User: A tryptophan sits in a loop of my target, a bacterial cytoplasmic protein, and a nanobody is modelled around it.

Target: MVIGACKIVLRIPDSQSLKSKRYIVRKIKDRVRHRFNVSISEVDDQDLWQVTSIGFATVSNDRKIVQSTLDQVVNMVEDMGVGELLDYTIEIL

Starting nanobody: QVQLQESGGGLVQAGGSLRLSCAASGRTDGIKEMAWFRQTPGKEREFVAAIIYSYDLTLYADSVKGRLTISRGNAKNTVSLQMNVLKPDDTAVYYCAAIVGVRGGYAEYWGQGTQVTVSS

The predicted pose of the binder on its target:
Amino acid sequence: MVIGACKIVLRIPDSQSLKSKRYIVRKIKDRVRHRFNVSISEVDDQDLWQVTSIGFATVSNDRKIVQSTLDQVVNMVEDMGVGELLDYTIEIL
Amino acid sequence: QVQLQESGGGLVQAGGSLRLSCAASGRTDGIKEMAWFRQTPGKEREFVAAIIYSYDLTLYADSVKGRLTISRGNAKNTVSLQMNVLKPDDTAVYYCAAIVGVRGGYAEYWGQGTQVTVSS
């Protein structure tokens, strides 16, 4: 059993409130869940006006499939254009 | 438990400069972010700049990039906003704000605001 986890840190450039940031975060989570079999949540920075940290995880029997799924989610989030990717980290367990 | 005091506002001619300062006092150990917002009458408050301590990161609204600079002040728990090449559109009340970690969550604190007026 191979488990992959990723945390991304996004800058949300036009967010003027925590409420508008939460809406953008919800959009990201819904779009990712629709296309990918991952568990996804805002895992930190709920209390920052312009930054969010989003974590997601997936499981498979093949390390290459896990890595590919995580990479594709990062690419999708960047392609959505709702924020600037500041950092991300991947762990394969 | 946190009090914010702005200073440095005033009247300035277009093209001029001002330096705003904000000092945080009280229970300041849990400050996660300090930011400047501004508001003109009849409009919603808008983000200007922030320092995010956990990422050691400064952020700016697109409308102010290259003209305004947020930095830590010389005194502990002080931030400043250097405002250069000011335009009449920069006229607003500027608010210092902080997000502070508290037991069970976080709280927002706001200063009383300082008026900046840019004449043409």

What surrounds that tryptophan?

Model: Numbering each chain sequentially, target Trp49 lies against the binder's Glu33, Ala35, Phe37, Ala97, Ile99 and Glu108. Nearby, the binder's CDR2 reaches target Val9, Asp45, Leu48 and Val51. All structures and binding verdicts here come from computation, not experiment.

User: Is the binder worse with Tyr55Trp and Tyr106Asp?

Model: Yes, it is predicted to bind worse, with no reliable placement. In CDR2, Tyr55 hydrogen-bonds to target Asp45 and Ser53, while in CDR3, Tyr106 rests against target Leu18, Gln46 and Asp47. Tryptophan may fit poorly, or the new aspartate may repel Asp47.

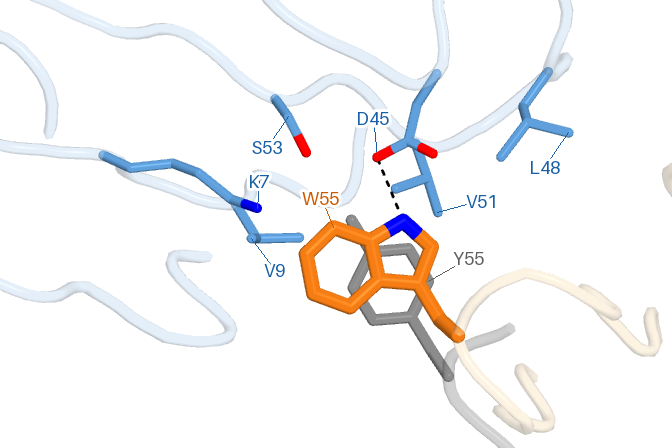
Tyr55Trp, with the old side chain gray, the new one orange, and target residues including Asp45 and Ser53 blue. Only one of the repeated predictions is pictured each time, with dashes for its possible hydrogen bonds; the text goes by what most predictions agree on, which may be fewer bonds.

User: What is the expected effect of Tyr55Ile with Glu108Arg?

Model: They are expected to diminish binding, and the pose is uncertain. Isoleucine cannot make the tyrosine's hydrogen bonds, and arginine reverses a CDR3 charge beside target Trp49. Either could matter.

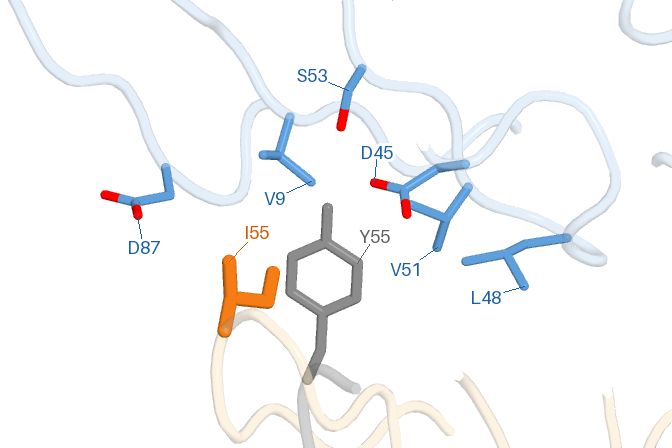
Tyr55Ile beside target Val9, Asp45 and Ser53.

User: Should I prioritize Ile99Leu with Glu108Pro?

Model: No, predicted binding falls, and the model cannot settle on an arrangement. Ile99 in CDR3 lies along target Asp47, Leu48 and Trp49. Leucine branches differently, while proline restricts the backbone, so the loop may lose its fit.

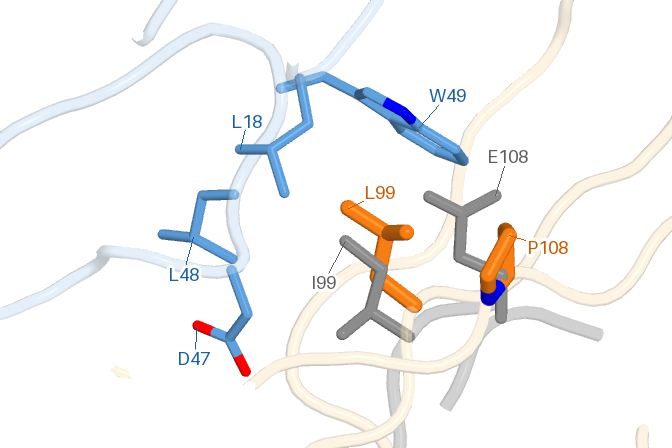
Ile99Leu and Glu108Pro near target Asp47, Leu48 and Trp49.

User: Is the design with Ile99Val and Glu108Ile worse than the incumbent?

Model: Yes, it is modelled to bind worse, again without a dependable pose. Both original residues touch target Trp49. Shortening one and making the other nonpolar may disturb that cradle.

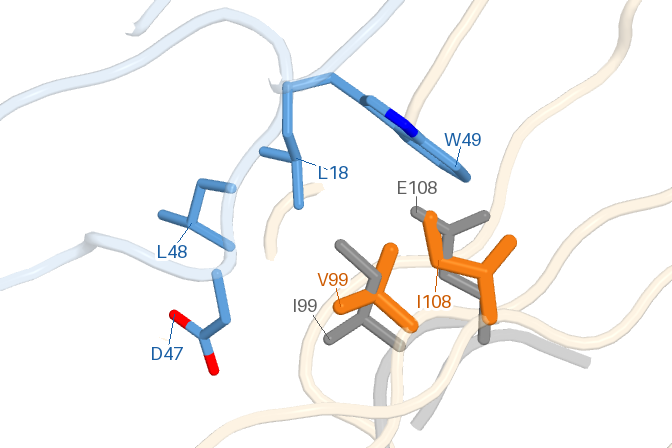
Ile99Val and Glu108Ile around target Leu48 and Trp49.

User: What should I expect from Leu57Met with Ile99Phe?

Model: Expect diminished binding and an unresolved pose. Leu57 in CDR2 only grazes target Leu86, whereas Ile99 fits against the Trp49 loop. A ring there could be too bulky, though this design does not isolate it.

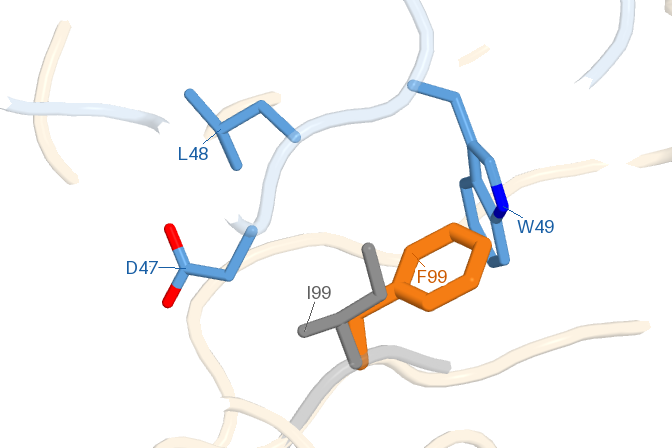
Ile99Phe laid onto the incumbent's pose, with target Asp47, Leu48 and Trp49.

User: Do Tyr55Phe and Leu59Ile deserve priority?

Model: No, computed binding drops, and the placement is doubtful. Phenylalanine lacks the hydroxyl that reaches target Asp45 and Ser53. Isoleucine reshapes the CDR2 side chain lying against target Arg11 and Gln50.

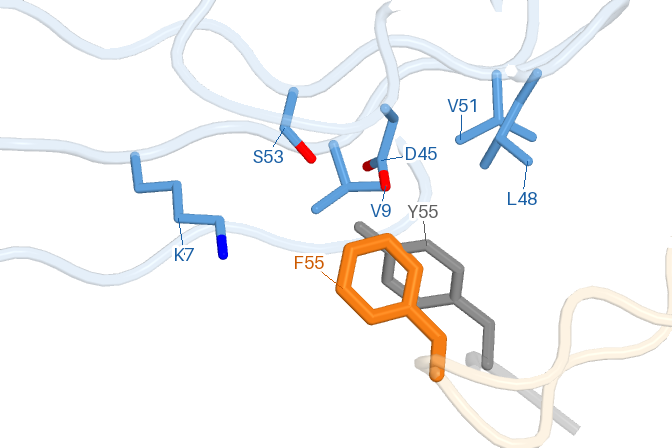
Tyr55Phe facing target Asp45, Val51 and Ser53.

User: Does Ile52Val make the binder worse?

Model: No, it is predicted to bind far better and becomes the incumbent. In CDR2, Ile52 touches target Leu48 and Val51, while valine keeps only Leu48. Binder Ile99 and Glu108 now reach target Leu18, although Ile99 leaves Leu48 and Lys32 eases off target Asp47. The smaller side chain may let the binder seat better, but the contacts alone hardly explain so large a gain.

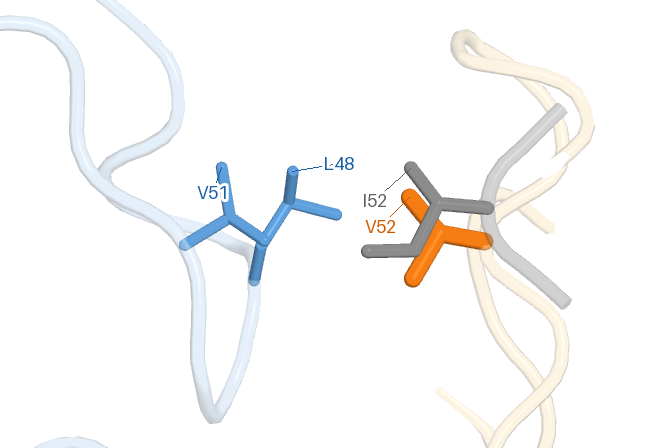
Ile52Val next to target Leu48 and Val51.

User: What is the expected effect of Glu108Asp?

Model: It is expected to diminish binding sharply, leaving no trustworthy pose. Glu108 lies against target Leu18 and Trp49. Aspartate keeps the charge but is one carbon shorter, suggesting that charge alone is not enough here.

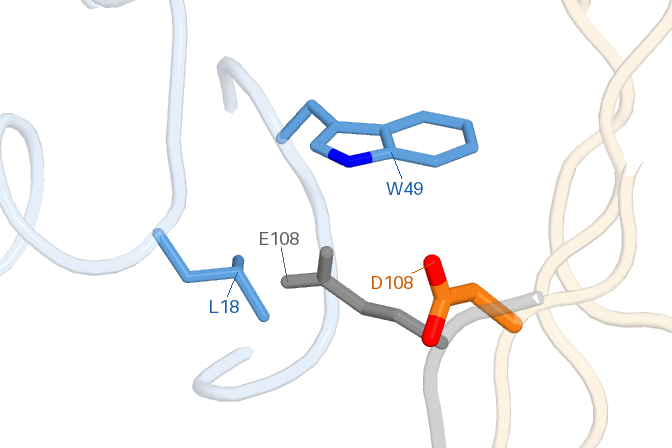
Glu108Asp with target Leu18 and Trp49.

User: Should I prioritize Val52Ser?

Model: No, predicted binding falls steeply. Serine only brushes target Leu48, and binder Tyr55 loses its hold on target Val9 and Asp45. New contacts, including a salt bridge from binder Asp62 to target Arg11, do not compensate. Position 52 seems to need a compact side chain that is still hydrophobic.

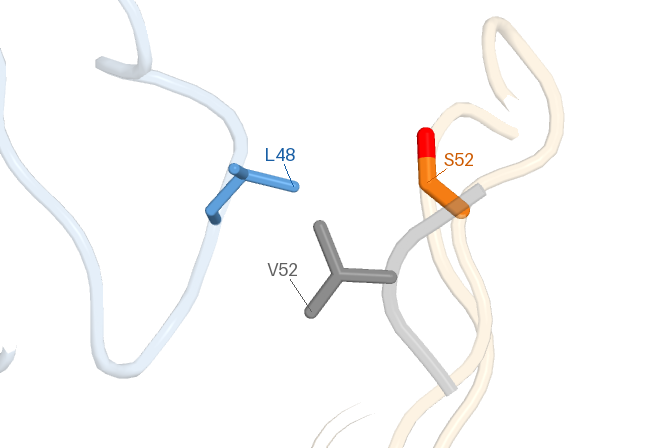
Val52Ser beside target Leu48.

User: Is the binder worse with Tyr55Arg and Gly101Ala?

Model: No, it is modelled to bind better, so both swaps join the incumbent. Arginine gives up target Leu48 and Val51 but keeps Val9 and the Ser53 hydrogen bond. It also forms a salt bridge with Asp45, which plausibly outweighs having target Lys7 nearby. Position 101 has no consistent target contact either way, but alanine could stiffen CDR3, so the credit stays with the pair.

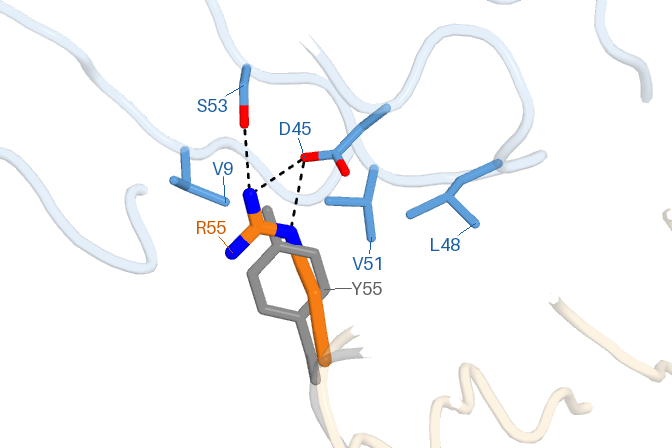
Tyr55Arg among target Val9, Asp45 and Ser53.

User: What should I expect from Arg55Phe with Tyr106Ser?

Model: Expect weaker binding. Phenylalanine recovers target Leu48 and Val51 but forfeits the salt bridge and the Ser53 hydrogen bond. Serine hydrogen-bonds to target Asp47, yet loses the tyrosine's contacts with Leu18 and Gln46, along with the hydrogen bond to Arg22 that it makes in the incumbent. Both losses could contribute.

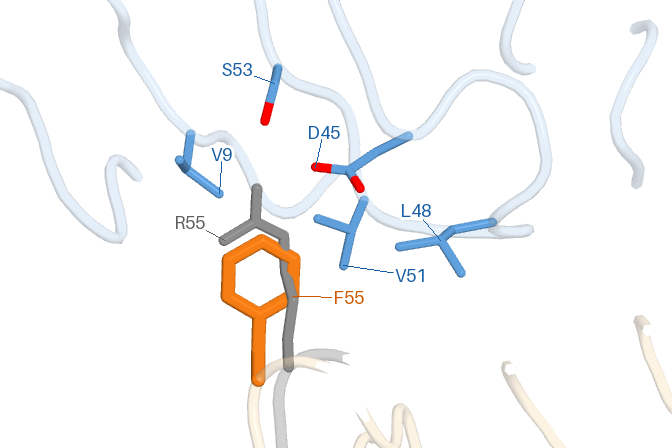
Arg55Phe among target Val9, Asp45, Leu48 and Val51.

User: Should Glu33Ala with Leu59Arg be a priority?

Model: No, computed binding falls a long way, and no clear pose emerges. Glu33 in CDR1 touches target Leu48 and Trp49 and hydrogen-bonds to the Trp49 backbone, which alanine's side chain cannot do. Arginine at 59 would also bring positive charge up to target Arg11.

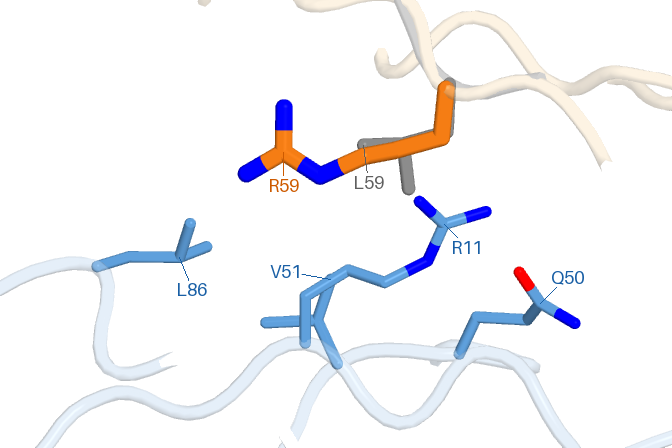
Leu59Arg laid onto the incumbent's pose, near target Arg11 and Gln50.

User: Is the design with Glu33Ile and Ala35Ile worse than the incumbent?

Model: Yes, it is predicted to bind far worse, with its position left uncertain. Isoleucine at 33 cannot hydrogen-bond to the target backbone, and at 35 it may crowd target Trp49, which alanine already touches.

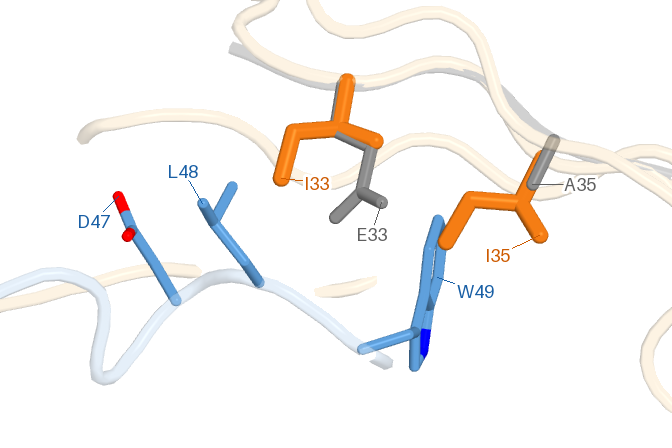
Glu33Ile and Ala35Ile laid onto the incumbent's pose, with target Leu48 and Trp49.

User: What is the expected effect of Leu59Ile with Glu108Val?

Model: They are expected to diminish binding greatly, and the pose is unreliable. Both side chains now branch close to the backbone, so they may miss the old contacts: target Arg11 for Leu59, and Leu18 and Trp49 for Glu108.

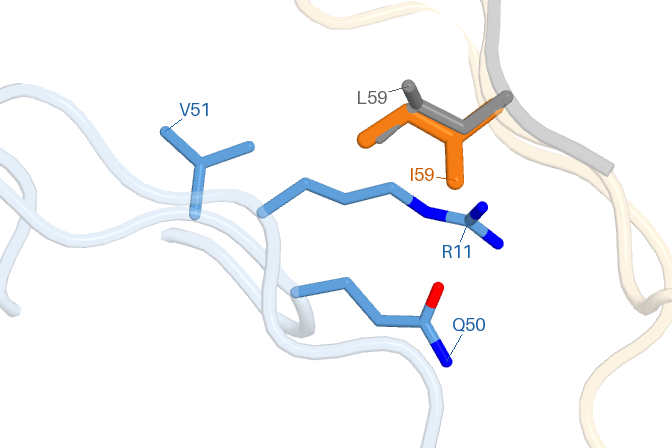
Leu59Ile near target Arg11, Gln50 and Val51.

User: Should I prioritize Met34Glu with Ala35Gly?

Model: Yes, predicted binding rises, and this CDR1 pair is carried forward. Residue 34 only skims target Trp49 before and after, and glycine gives up most of alanine's contact with it. Binder Ala50 now meets Trp49 and Lys32 closes on target Asp47, while Tyr106 loses its hydrogen bond to target Arg22. Removing a methyl group may let the tryptophan settle, but neither swap is tested alone.

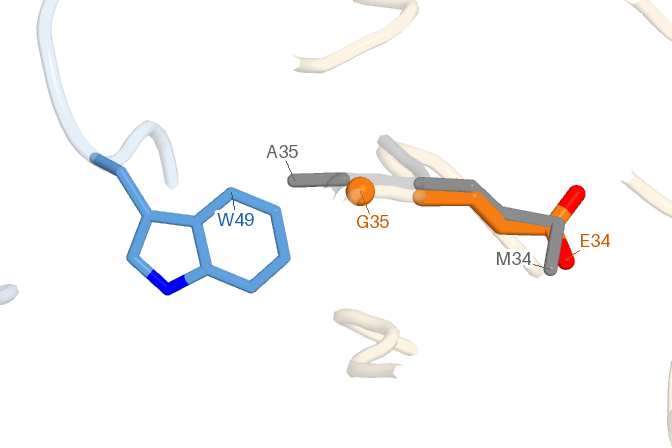
Ala35Gly and Met34Glu beside target Trp49.

User: Do Gly35Thr and Ser54Phe make the binder worse?

Model: Yes, it is modelled to bind far worse and has no credible placement. The original residues only graze the target, Gly35 at Trp49 and Ser54 at Leu48. Threonine may fill space the tryptophan needs, or phenylalanine may crowd CDR2.

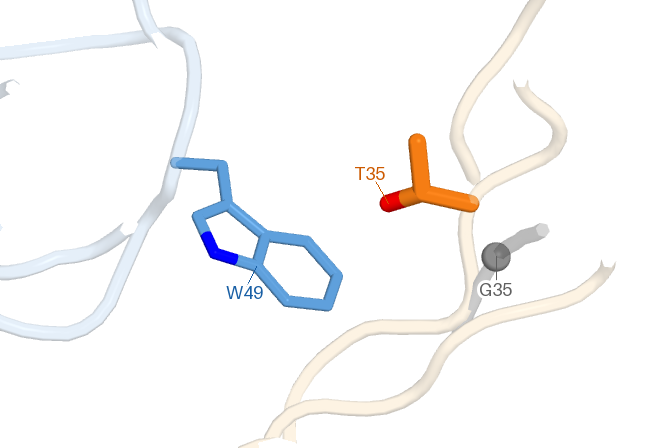
Gly35Thr next to target Trp49.

User: What should I expect from Arg55Gln?

Model: Expect diminished binding. Glutamine hydrogen-bonds to target Asp45 and avoids the like charge near Lys7, but loses the salt bridge, the Ser53 hydrogen bond and the Val9 contact. This single swap suggests that arginine's charge and reach are worth the nearby lysine.

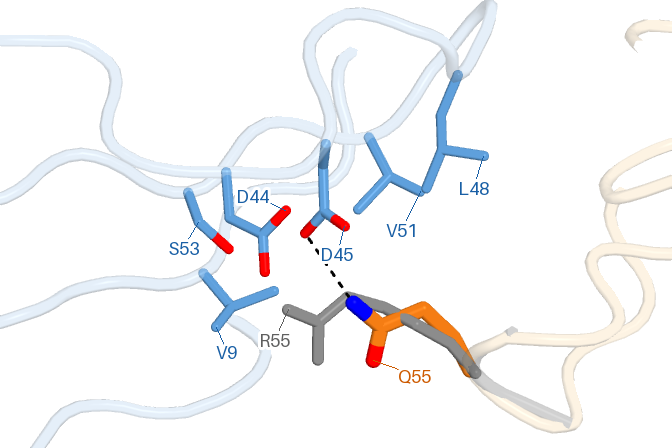
Arg55Gln with target Val9, Asp45 and Ser53.

User: Which design is best overall, and what does this target want?

Model: The best carries Met34Glu, Ala35Gly, Ile52Val, Tyr55Arg and Gly101Ala. It is predicted to bind far better than the start, and its modelled interface is well defined.

Final nanobody: QVQLQESGGGLVQAGGSLRLSCAASGRTDGIKEEGWFRQTPGKEREFVAAIVYSRDLTLYADSVKGRLTISRGNAKNTVSLQMNVLKPDDTAVYYCAAIVAVRGGYAEYWGQGTQVTVSS

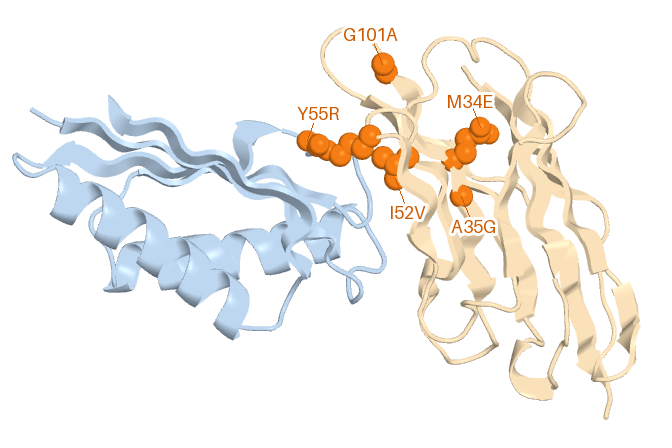
The final complex, with the target pale blue, the binder pale orange and side chains that differ from the start as orange spheres.

The predictions favor a roomy cradle for target Trp49, lined by binder Phe37, Ala50, Ala97 and Ile99, with little bulk at 35. Glu33 hydrogen-bonds to that tryptophan's backbone, and Glu108 also hydrogen-bonds to it in the final model. They favor a compact hydrophobic valine at 52 against target Leu48, and a long, positive arginine at 55 for target Asp45 and Ser53. Around these, binder Lys32 pairs with target Asp47, Tyr106 covers Leu18, Leu59 meets Arg11, and the backbones of Phe47 and Tyr60 hydrogen-bond to Gln16 and Arg11.

They disfavor serine at 52, glutamine at 55 and aspartate at 108. On the weaker evidence of paired swaps, they also argue against bulk at 35, nonpolar side chains at 55, and replacing Glu33, Leu59, Ile99 or Tyr106.